Designing a minibinder against diacylglyceryl transferase from a Euryarchaeota archaeon

Target sequence: MGLGGISMLLRSSALERILKGLKEDTKIQGSAVVTRDGLLIASDIPEGVHEETFAIMSATMLGAGVTANSELKRNVPERIIVEGSDGKIIITGAGPNMLLVVVTPHNDNTSALFPAIDNAITKIKSV

Starting binder sequence: QMDEIVKRASEIVREAEEESDPGDEDVIQMRFELAQIKRADRLIRRLEEEGDEEDEEEIEALRAAALINLLSIEAYAAKRAQ

Co-folded model of the target and the binder:
């Protein structure tokens, strides 16, 4: 039995279920699991988004944050937040090789969102 | 141009890998950044083959991301040289 073949088939489905659950539990517009080298693994992103480019941009933003923190002699950042008047992008590490990208409308209740994001990350790490 | 970015980034990372142990965190980060550059290059080539003028802004954004990654790789290399 090919050990990697079964795991890869189940991984994509499990990640998509985690993303759908996150959206059902919150008011986010969507989310995605991306590798740190910019590969889109799972997506629940709004239509009209160029998902592959968005994945590369998200990984690039996190990497720039890592580099900036390194210049300040700081550790790898926990999160990158791009905040605009029309919404936010929240990029959080999900283990050594993956990240979770969340897209949310503008609102002041982000403190309620972080526990849901952390819970999703725990699930992503278990896949 | 993407060819020059890919070539320059690859040379820098290769030299860093030759000079470091496998667990060097700076080199690990540089490898992720090189992979991001190469992924952007592949996507740009695919978009150019489609020939859709609406993709021009997307292609330029991918080139900008690749340049950002090259600058980060160069910053790590400069730090290591000292």
């Amino acid at each position: 039995m090919g050990l990697g073949g079964i795991s890869m088939l189940l991984r994509s489905s499990a990640l998509e279920r985690i993303l759908k659950g996150l959206k059902e539990d919150t008011k986010i517009q969507g989310s995605a699991v991306v590798t740190r080298d910019g590969l889109l693994i799972a997506s629940d992103i709004p239509e009209g988004v160029h998902e592959e480019t968005f994945a590369i941009m998200s990984a690039t933003m996190l990497g720039a944050g890592v580099t900036a923190n390194s210049e300040l002699k700081r550790n790898v950042p926990e999160r990158i937040i791009v905040e605009g008047s029309d919404g936010k992008i929240i990029i959080t590490g999900a283990g050594p090789n993956m990240l979770l990208v969340v897209v949310t409308p503008h609102n002041d209740n982000t403190s309620a969102l972080f526990p849901a994001i952390d819970n999703a990350i725990t699930k992503i790490k278990s896949v | 141009q993407m060819d020059e970015i890919v070539k320059r980034a690859s040379e820098i990372v290769r030299e860093a890998e030759e000079e470091s142990d496998p667990g060097d965190e700076d080199v690990i980060q540089m490898r992720f950044e090189l992979a991001q550059i190469k992924r952007a290059d592949r996507l740009i080539r695919r978009l150019e083959e489609e020939g859709d003028e609406e993709d021009e802004e997307e292609i330029e954004a991918l080139r900008a991301a690749a340049l950002i990654n090259l600058l980060s790789i160069e910053a790590y290399a400069a730090k290591r040289a000292q």

Every structure and every effect on binding described here was predicted by computation, and none was measured.

1. A35→G was predicted to bind better than the starting design. The alanine, in the binder's second helix, had rested against target D37, which glycine only grazed. Binder R39 now lay against D37 and binder Q36 gained a hydrogen bond to the target's A59 backbone, while binder N69 and Y76 lost their contacts with target T60 and T67. Removing the methyl group may have let the helix settle differently around D37. This variant became the reference.

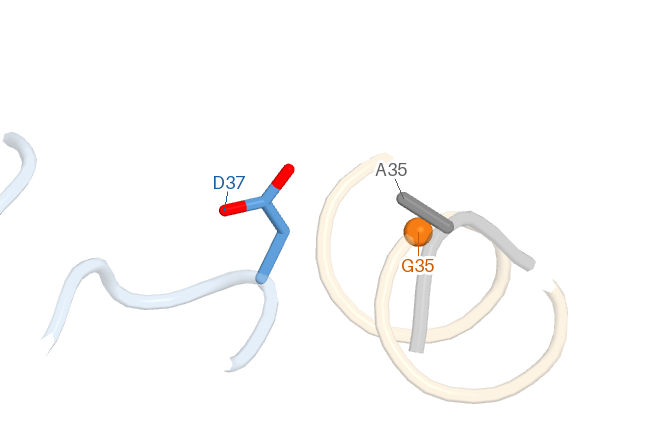
A35→G beside target D37, with the old side chain in gray, the new one in orange and target residues in blue. Dashes in these pictures mark polar contacts in a single prediction; the text goes by what most predictions agree on, which may be fewer bonds.

2. With R46→Y/E58→D/E60→D, the binder was predicted to bind worse. Tyrosine gave up R46's salt bridge to target E52 and found no lasting partner. In the third helix, the shorter D58 hydrogen-bonded to target H50 instead of T53, while binder position 60 stayed out of the interface. The lost charge pair was a plausible cause, though it was not tested alone.

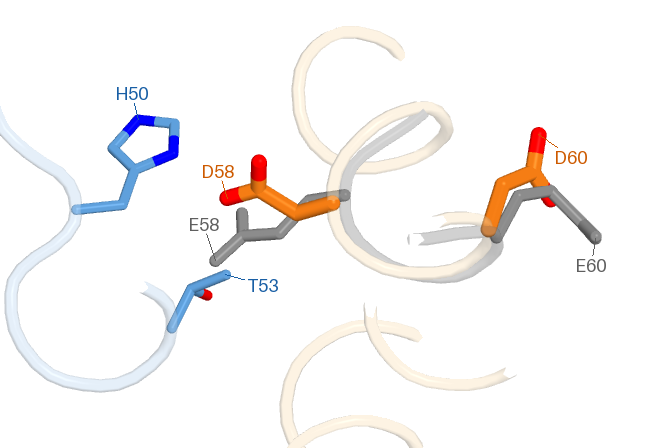
E58→D and E60→D, shown with target H50 and T53.

3. A65→L/S72→W was also predicted to bind worse. Leucine met the same target residues as alanine, M57 and T60, but tryptophan lost the serine's hold on target T67. New hydrogen bonds formed elsewhere, yet binder L62 came away from target I56 and binder I68 from T60. The extra bulk may have kept the third helix from lying close.

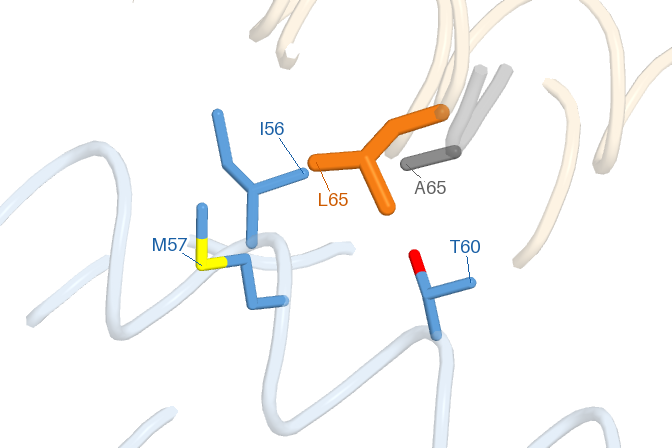
A65→L with target I56, M57 and T60.

4. The variant F32→Y/G35→K/L43→Y was predicted to bind worse than the reference. Y32 stayed against target R36, reached D37 and hydrogen-bonded to N97. K35 leaned on D37, and Y43 covered target E52 and T53 as leucine had. However, the Q36 and R39 contacts that had arrived with glycine disappeared, consistent with a long side chain at 35 undoing that fit.

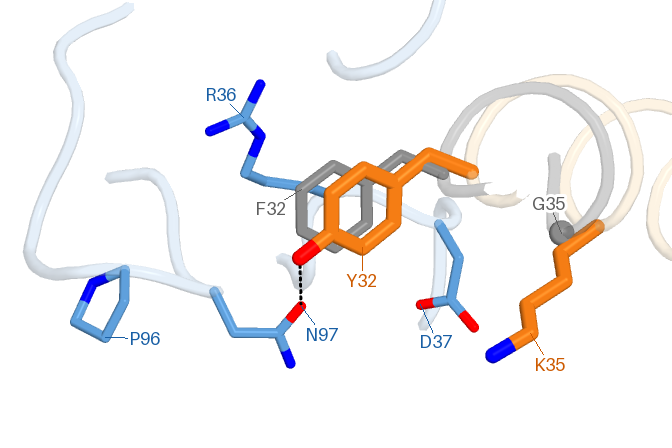
F32→Y and G35→K near target R36, D37, P96 and N97.

5. E33→Y/E58→R was predicted to bind better and became the reference. E33 had only brushed target G63 and T67, whereas tyrosine lay over G63 and hydrogen-bonded to its backbone and to T67. A glycine leaves the surface of a helix exposed, which suits a flat ring. R58 kept the glutamate's contacts with target H50 and T53, and binder N69 recovered its bond to target T60. The contacts pointed to the tyrosine, but the two changes were not separated.

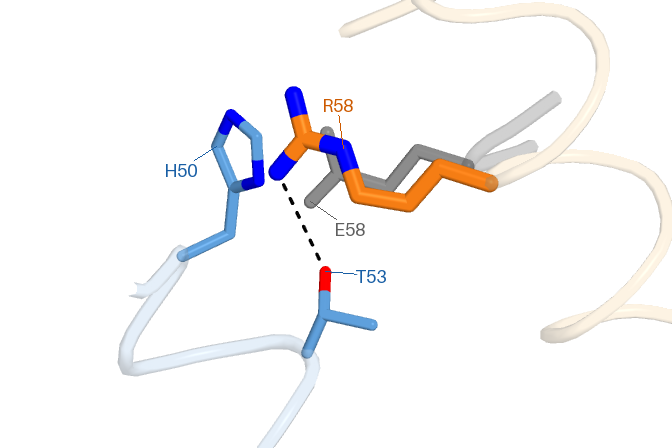
E58→R beside target H50 and T53.

6. Combining A40→K/L62→M/K79→R gave a variant predicted to bind worse. K40 reached target I56 and hydrogen-bonded to T60, and R79 preserved the bond to target S70. Methionine, though, only skimmed target T53 and M57, where L62 had nestled among T53, I56 and M57. Binder A65 and N69 also lost T60, so the lysine's new bond may have come at the expense of existing packing.

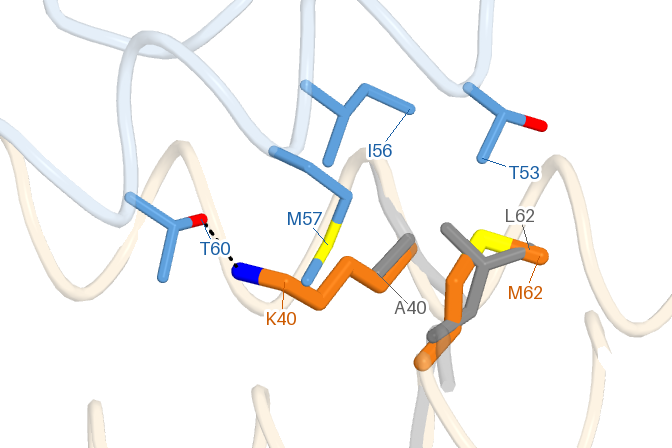
L62→M and A40→K with target T53, I56, M57 and T60.

7. Q29→R/N69→H/A75→V was predicted to bind far worse. In the reference, Q29 lay against target V66, N69 hydrogen-bonded to target T60, and A75 sat at the fringe near target T67 and E71. Each replacement was larger, so crowding was possible, but the variant could not be placed reliably on the target and no new contacts could be read.

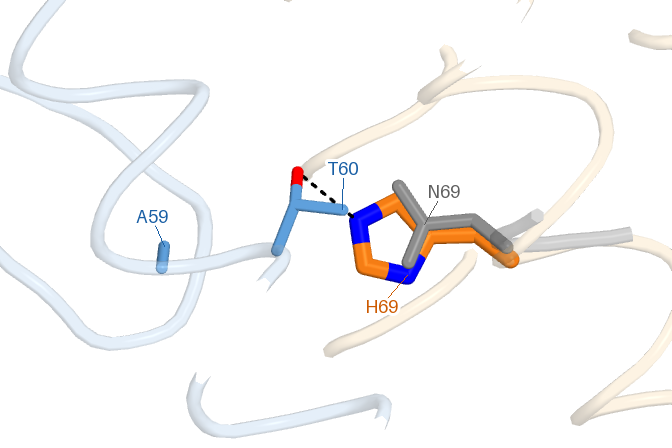
N69→H near target A59 and T60.

8. On its own, I68→Y was predicted to bind far worse. The isoleucine had made only light contact with target T60 and A64, but tyrosine made no persistent contact at all, and neighbouring N69 lost its bond to T60. The penalty was larger than these losses would suggest. Perhaps the compact aliphatic side chain helped seat the third helix in a way the ring could not.

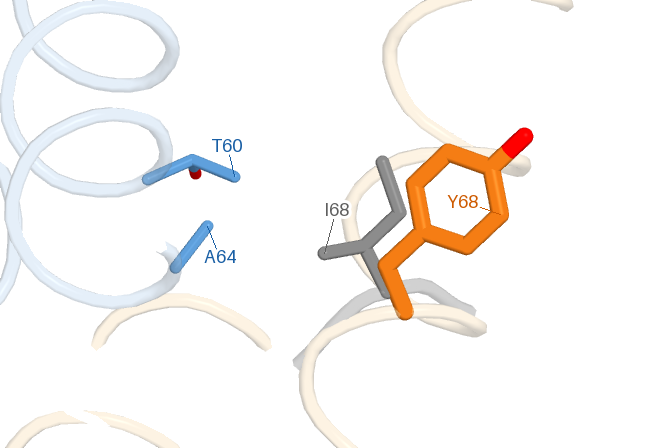
I68→Y with target T60 and A64.

9. For R39→Q/R58→H, the prediction was worse binding. R39 had formed a salt bridge with target D37, hydrogen-bonded to its backbone and stretched across target G38, L39 and I56. Glutamine retained only I56. H58 stayed beside target H50 but lost T53, including the hydrogen bond. Both replacements were shorter, and either loss of reach could have mattered.

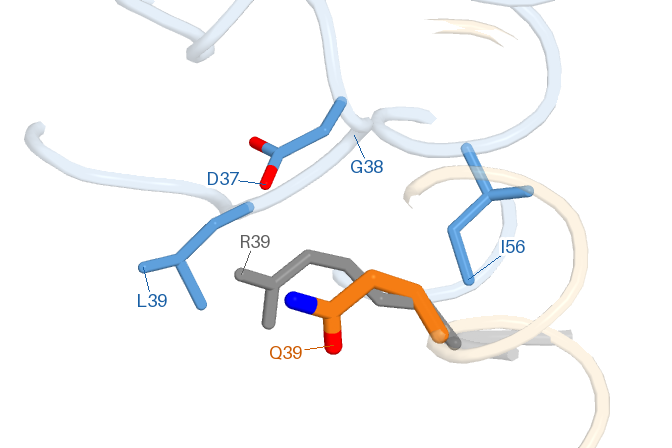
R39→Q with target D37, G38, L39 and I56.

10. R39→Y/L62→R was predicted to bind far worse, and no trustworthy bound arrangement emerged. The changes removed the arginine paired with target D37 and put a charge where leucine had covered target T53, I56 and M57. Burying a charge on that largely nonpolar patch would be costly, although the tyrosine may have contributed too.

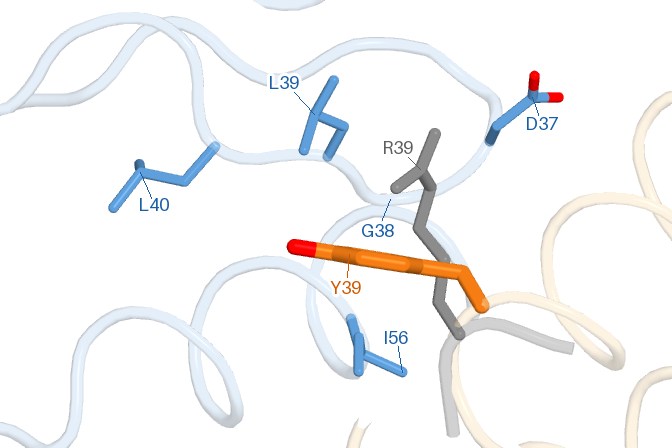
R39→Y near target D37, G38, L39, L40 and I56.

11. The changes F32→I/L43→R/A65→T left the binder predicted to bind far worse. I32 still touched target R36. R43 gave up leucine's contact with target T53, hydrogen-bonded to H50 and formed a salt bridge with E52, but binder R46 lost its own bridge to E52, so one charge pair merely replaced another. T65 and binder L62 both lost target M57, and N69 lost its bond to T60, suggesting a loosened third helix.

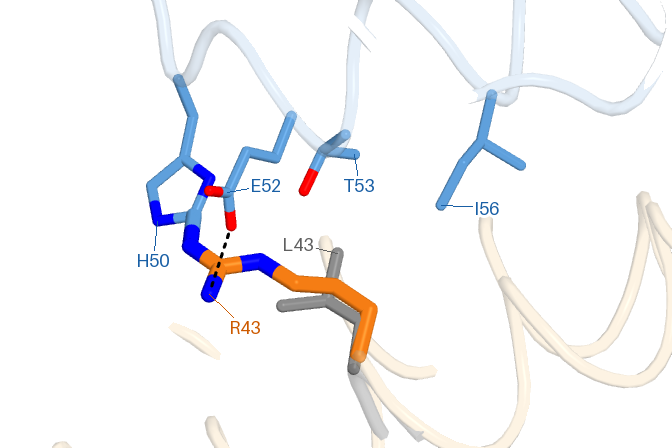
L43→R among target H50, E52, T53 and I56.

12. Far worse binding was predicted for A65→D/A75→G, whose position on the target was too uncertain to give contacts. A65 had fitted against target M57 and T60, where a carboxylate would probably shed water without finding a countercharge. Glycine at the peripheral position 75 could also have destabilized the binder's helix.

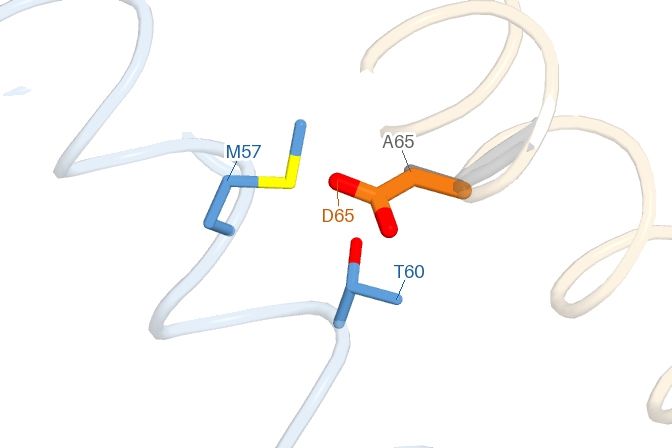
A65→D with target M57 and T60, the variant overlaid on the reference's pose.

13. Y33→F/L43→S/Y76→R was likewise predicted to bind far worse, again without a dependable model of the complex. Phenylalanine lacked the hydroxyl with which Y33 had bonded to target G63 and T67. Serine removed most of the side chain that had covered target E52, T53 and I56, and arginine replaced the ring lying on T67. The cost could not be divided among them.

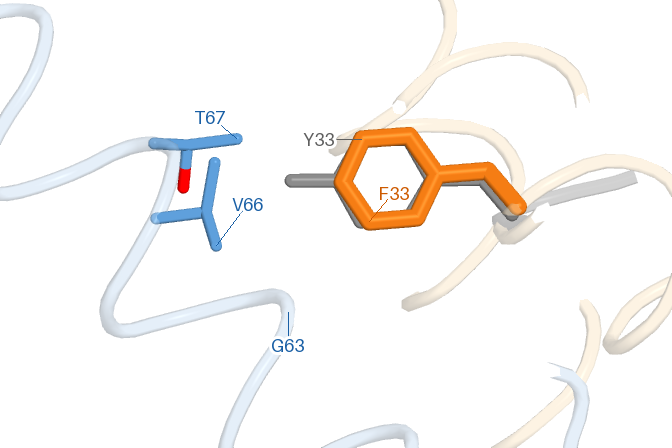
Y33→F near target G63, V66 and T67.

14. R31→E/Q36→I/E53→P was predicted to bind far better and became the reference. Binder positions 31 and 53 had no lasting contact with the target before or after. Isoleucine kept the glutamine's contacts with target D37 and A59 but gave up its hydrogen bonds to the backbone of target R36 and A59, and binder R39 lay less closely against D37. A nonpolar side chain may suit this site because it is cheaper to bury than an amide.

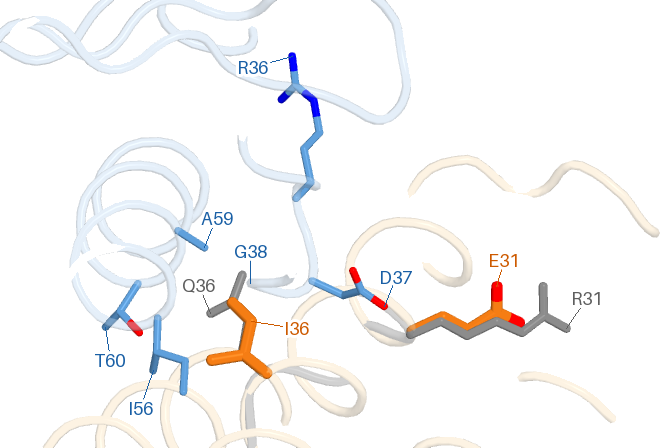
Q36→I and R31→E, shown with target R36, D37, G38, I56, A59 and T60.

15. The single reversal I36→Q was predicted to bind far worse. Glutamine restored the backbone hydrogen bonds, binder R39 settled back against target D37, and binder R58 regained a bond to target T53, yet none of this compensated. Because E31 and P53 remained in the binder, the comparison isolated the benefit of isoleucine. Here hydrophobic fit appeared to be worth more than hydrogen bonding.

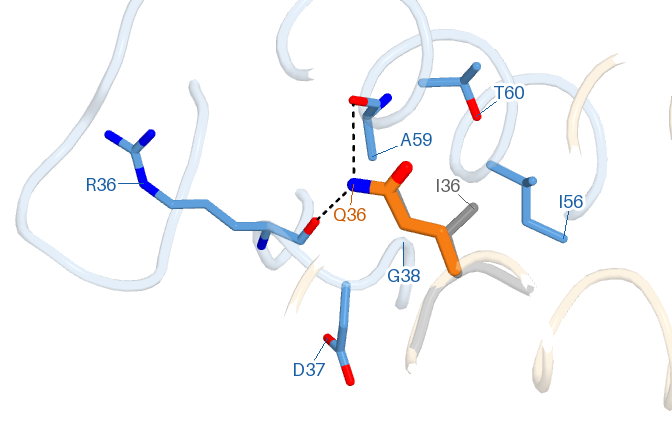
I36→Q with target R36, D37, G38, I56, A59 and T60.

16. R58→E/S72→N/Y76→F was predicted to bind about as well as the reference, which was kept. E58 still touched target H50 and T53, with its hydrogen bond going to T53 rather than H50. N72 bonded to target T67 as serine had, and F76 lay against T67 and S70. Binder A40 gained target I56, while A65 lost T60. Neither the charge at 58 nor the hydroxyl at 76 seemed essential.

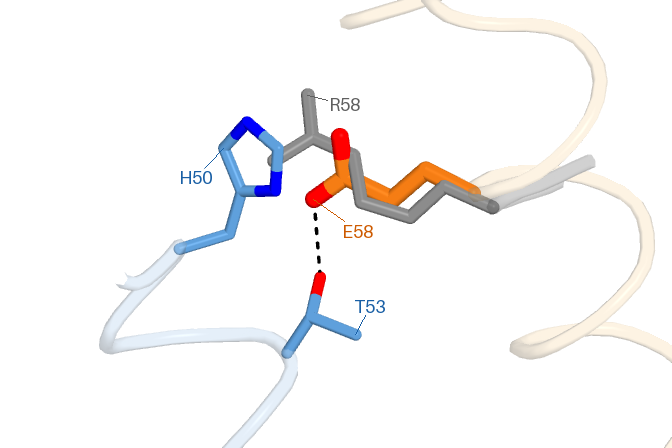
R58→E beside target H50 and T53.

17. With A40→M/I68→A, predicted binding was far worse. Methionine pressed against target I56, which alanine had hardly reached, but binder L62 lost both I56 and T53. A68 no longer touched target T60. The methionine may have displaced the leucine, and the loss of I68 echoed variant 8, so either change could have been responsible.

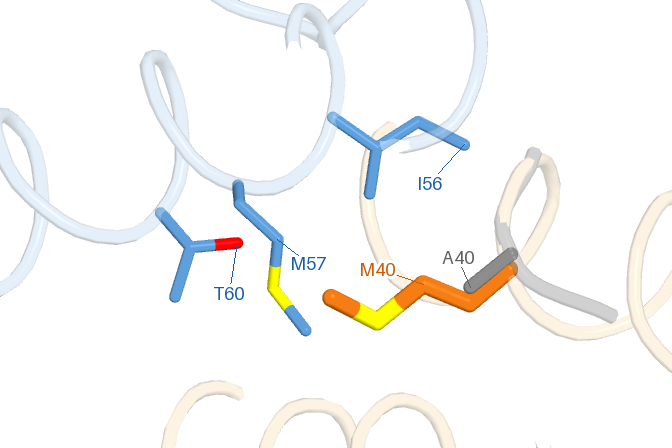
A40→M with target I56, M57 and T60.

18. R39→N/S72→N/Y76→F left predicted binding essentially unchanged and was not adopted. Asparagine lost the salt bridge to target D37 and the contacts with G38 and I56, but kept the hydrogen bond to the D37 backbone and still touched target L39. N72 and F76 behaved as in variant 16, and A40 again met I56. The salt bridge thus looked dispensable in this setting. The backbone bond, which glutamine lost in variant 9, may matter more.

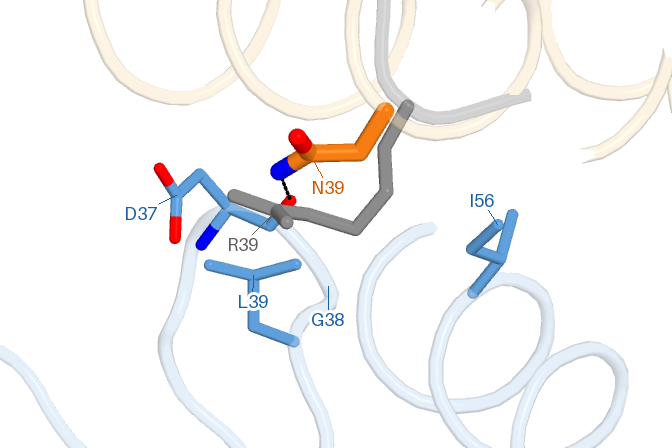
R39→N with target D37, G38, L39 and I56.

The best design was variant 14, carrying R31→E/E33→Y/A35→G/Q36→I/E53→P/E58→R. It was predicted to bind far better than the starting design, with a confidently modelled interface.

Final binder sequence: QMDEIVKRASEIVREAEEESDPGDEDVIQMEFYLGIIKRADRLIRRLEEEGDPEDEERIEALRAAALINLLSIEAYAAKRAQ

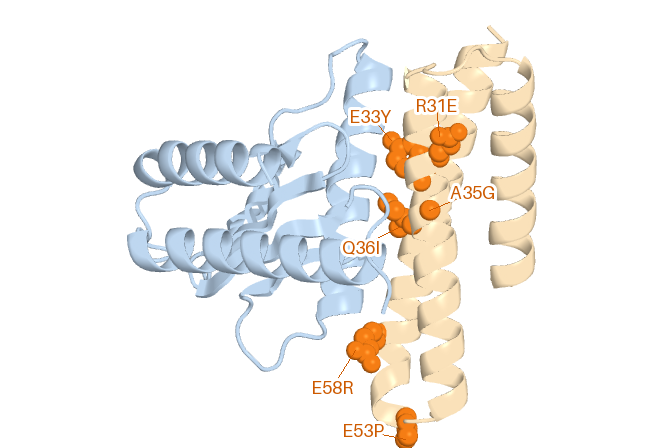
The final complex, with the target in pale blue, the binder in pale orange and side chains that differ from the start as orange spheres.

For this target, the predictions favor a close, largely nonpolar fit of the binder's second and third helices against the target helix running from E52 to E71 and the loop around D37. The clearest preferences, each from a single change, are isoleucine over glutamine at binder position 36, against target D37 and A59; glycine over alanine at 35, beside D37; and isoleucine over tyrosine at 68, by target T60. Combined changes also support tyrosine at 33 over target G63, leucine at 62 on T53, I56 and M57, leucine at 43 by E52, and alanine at 40 and 65.

Around that core, the favored designs place polar groups at binder position 39 for the target's D37 backbone (arginine or asparagine), at 46 for E52 (arginine), at 69 for T60 (asparagine) and at 72 for T67 (serine or asparagine). Position 58 appears to accept either arginine or glutamate, and 76 either tyrosine or phenylalanine. The predictions argue against charge at 62 or 65, bulk at 35, 40, 65 or 72, and new hydrogen bonds or salt bridges that displace existing contacts, although most of these warnings come from variants with several changes.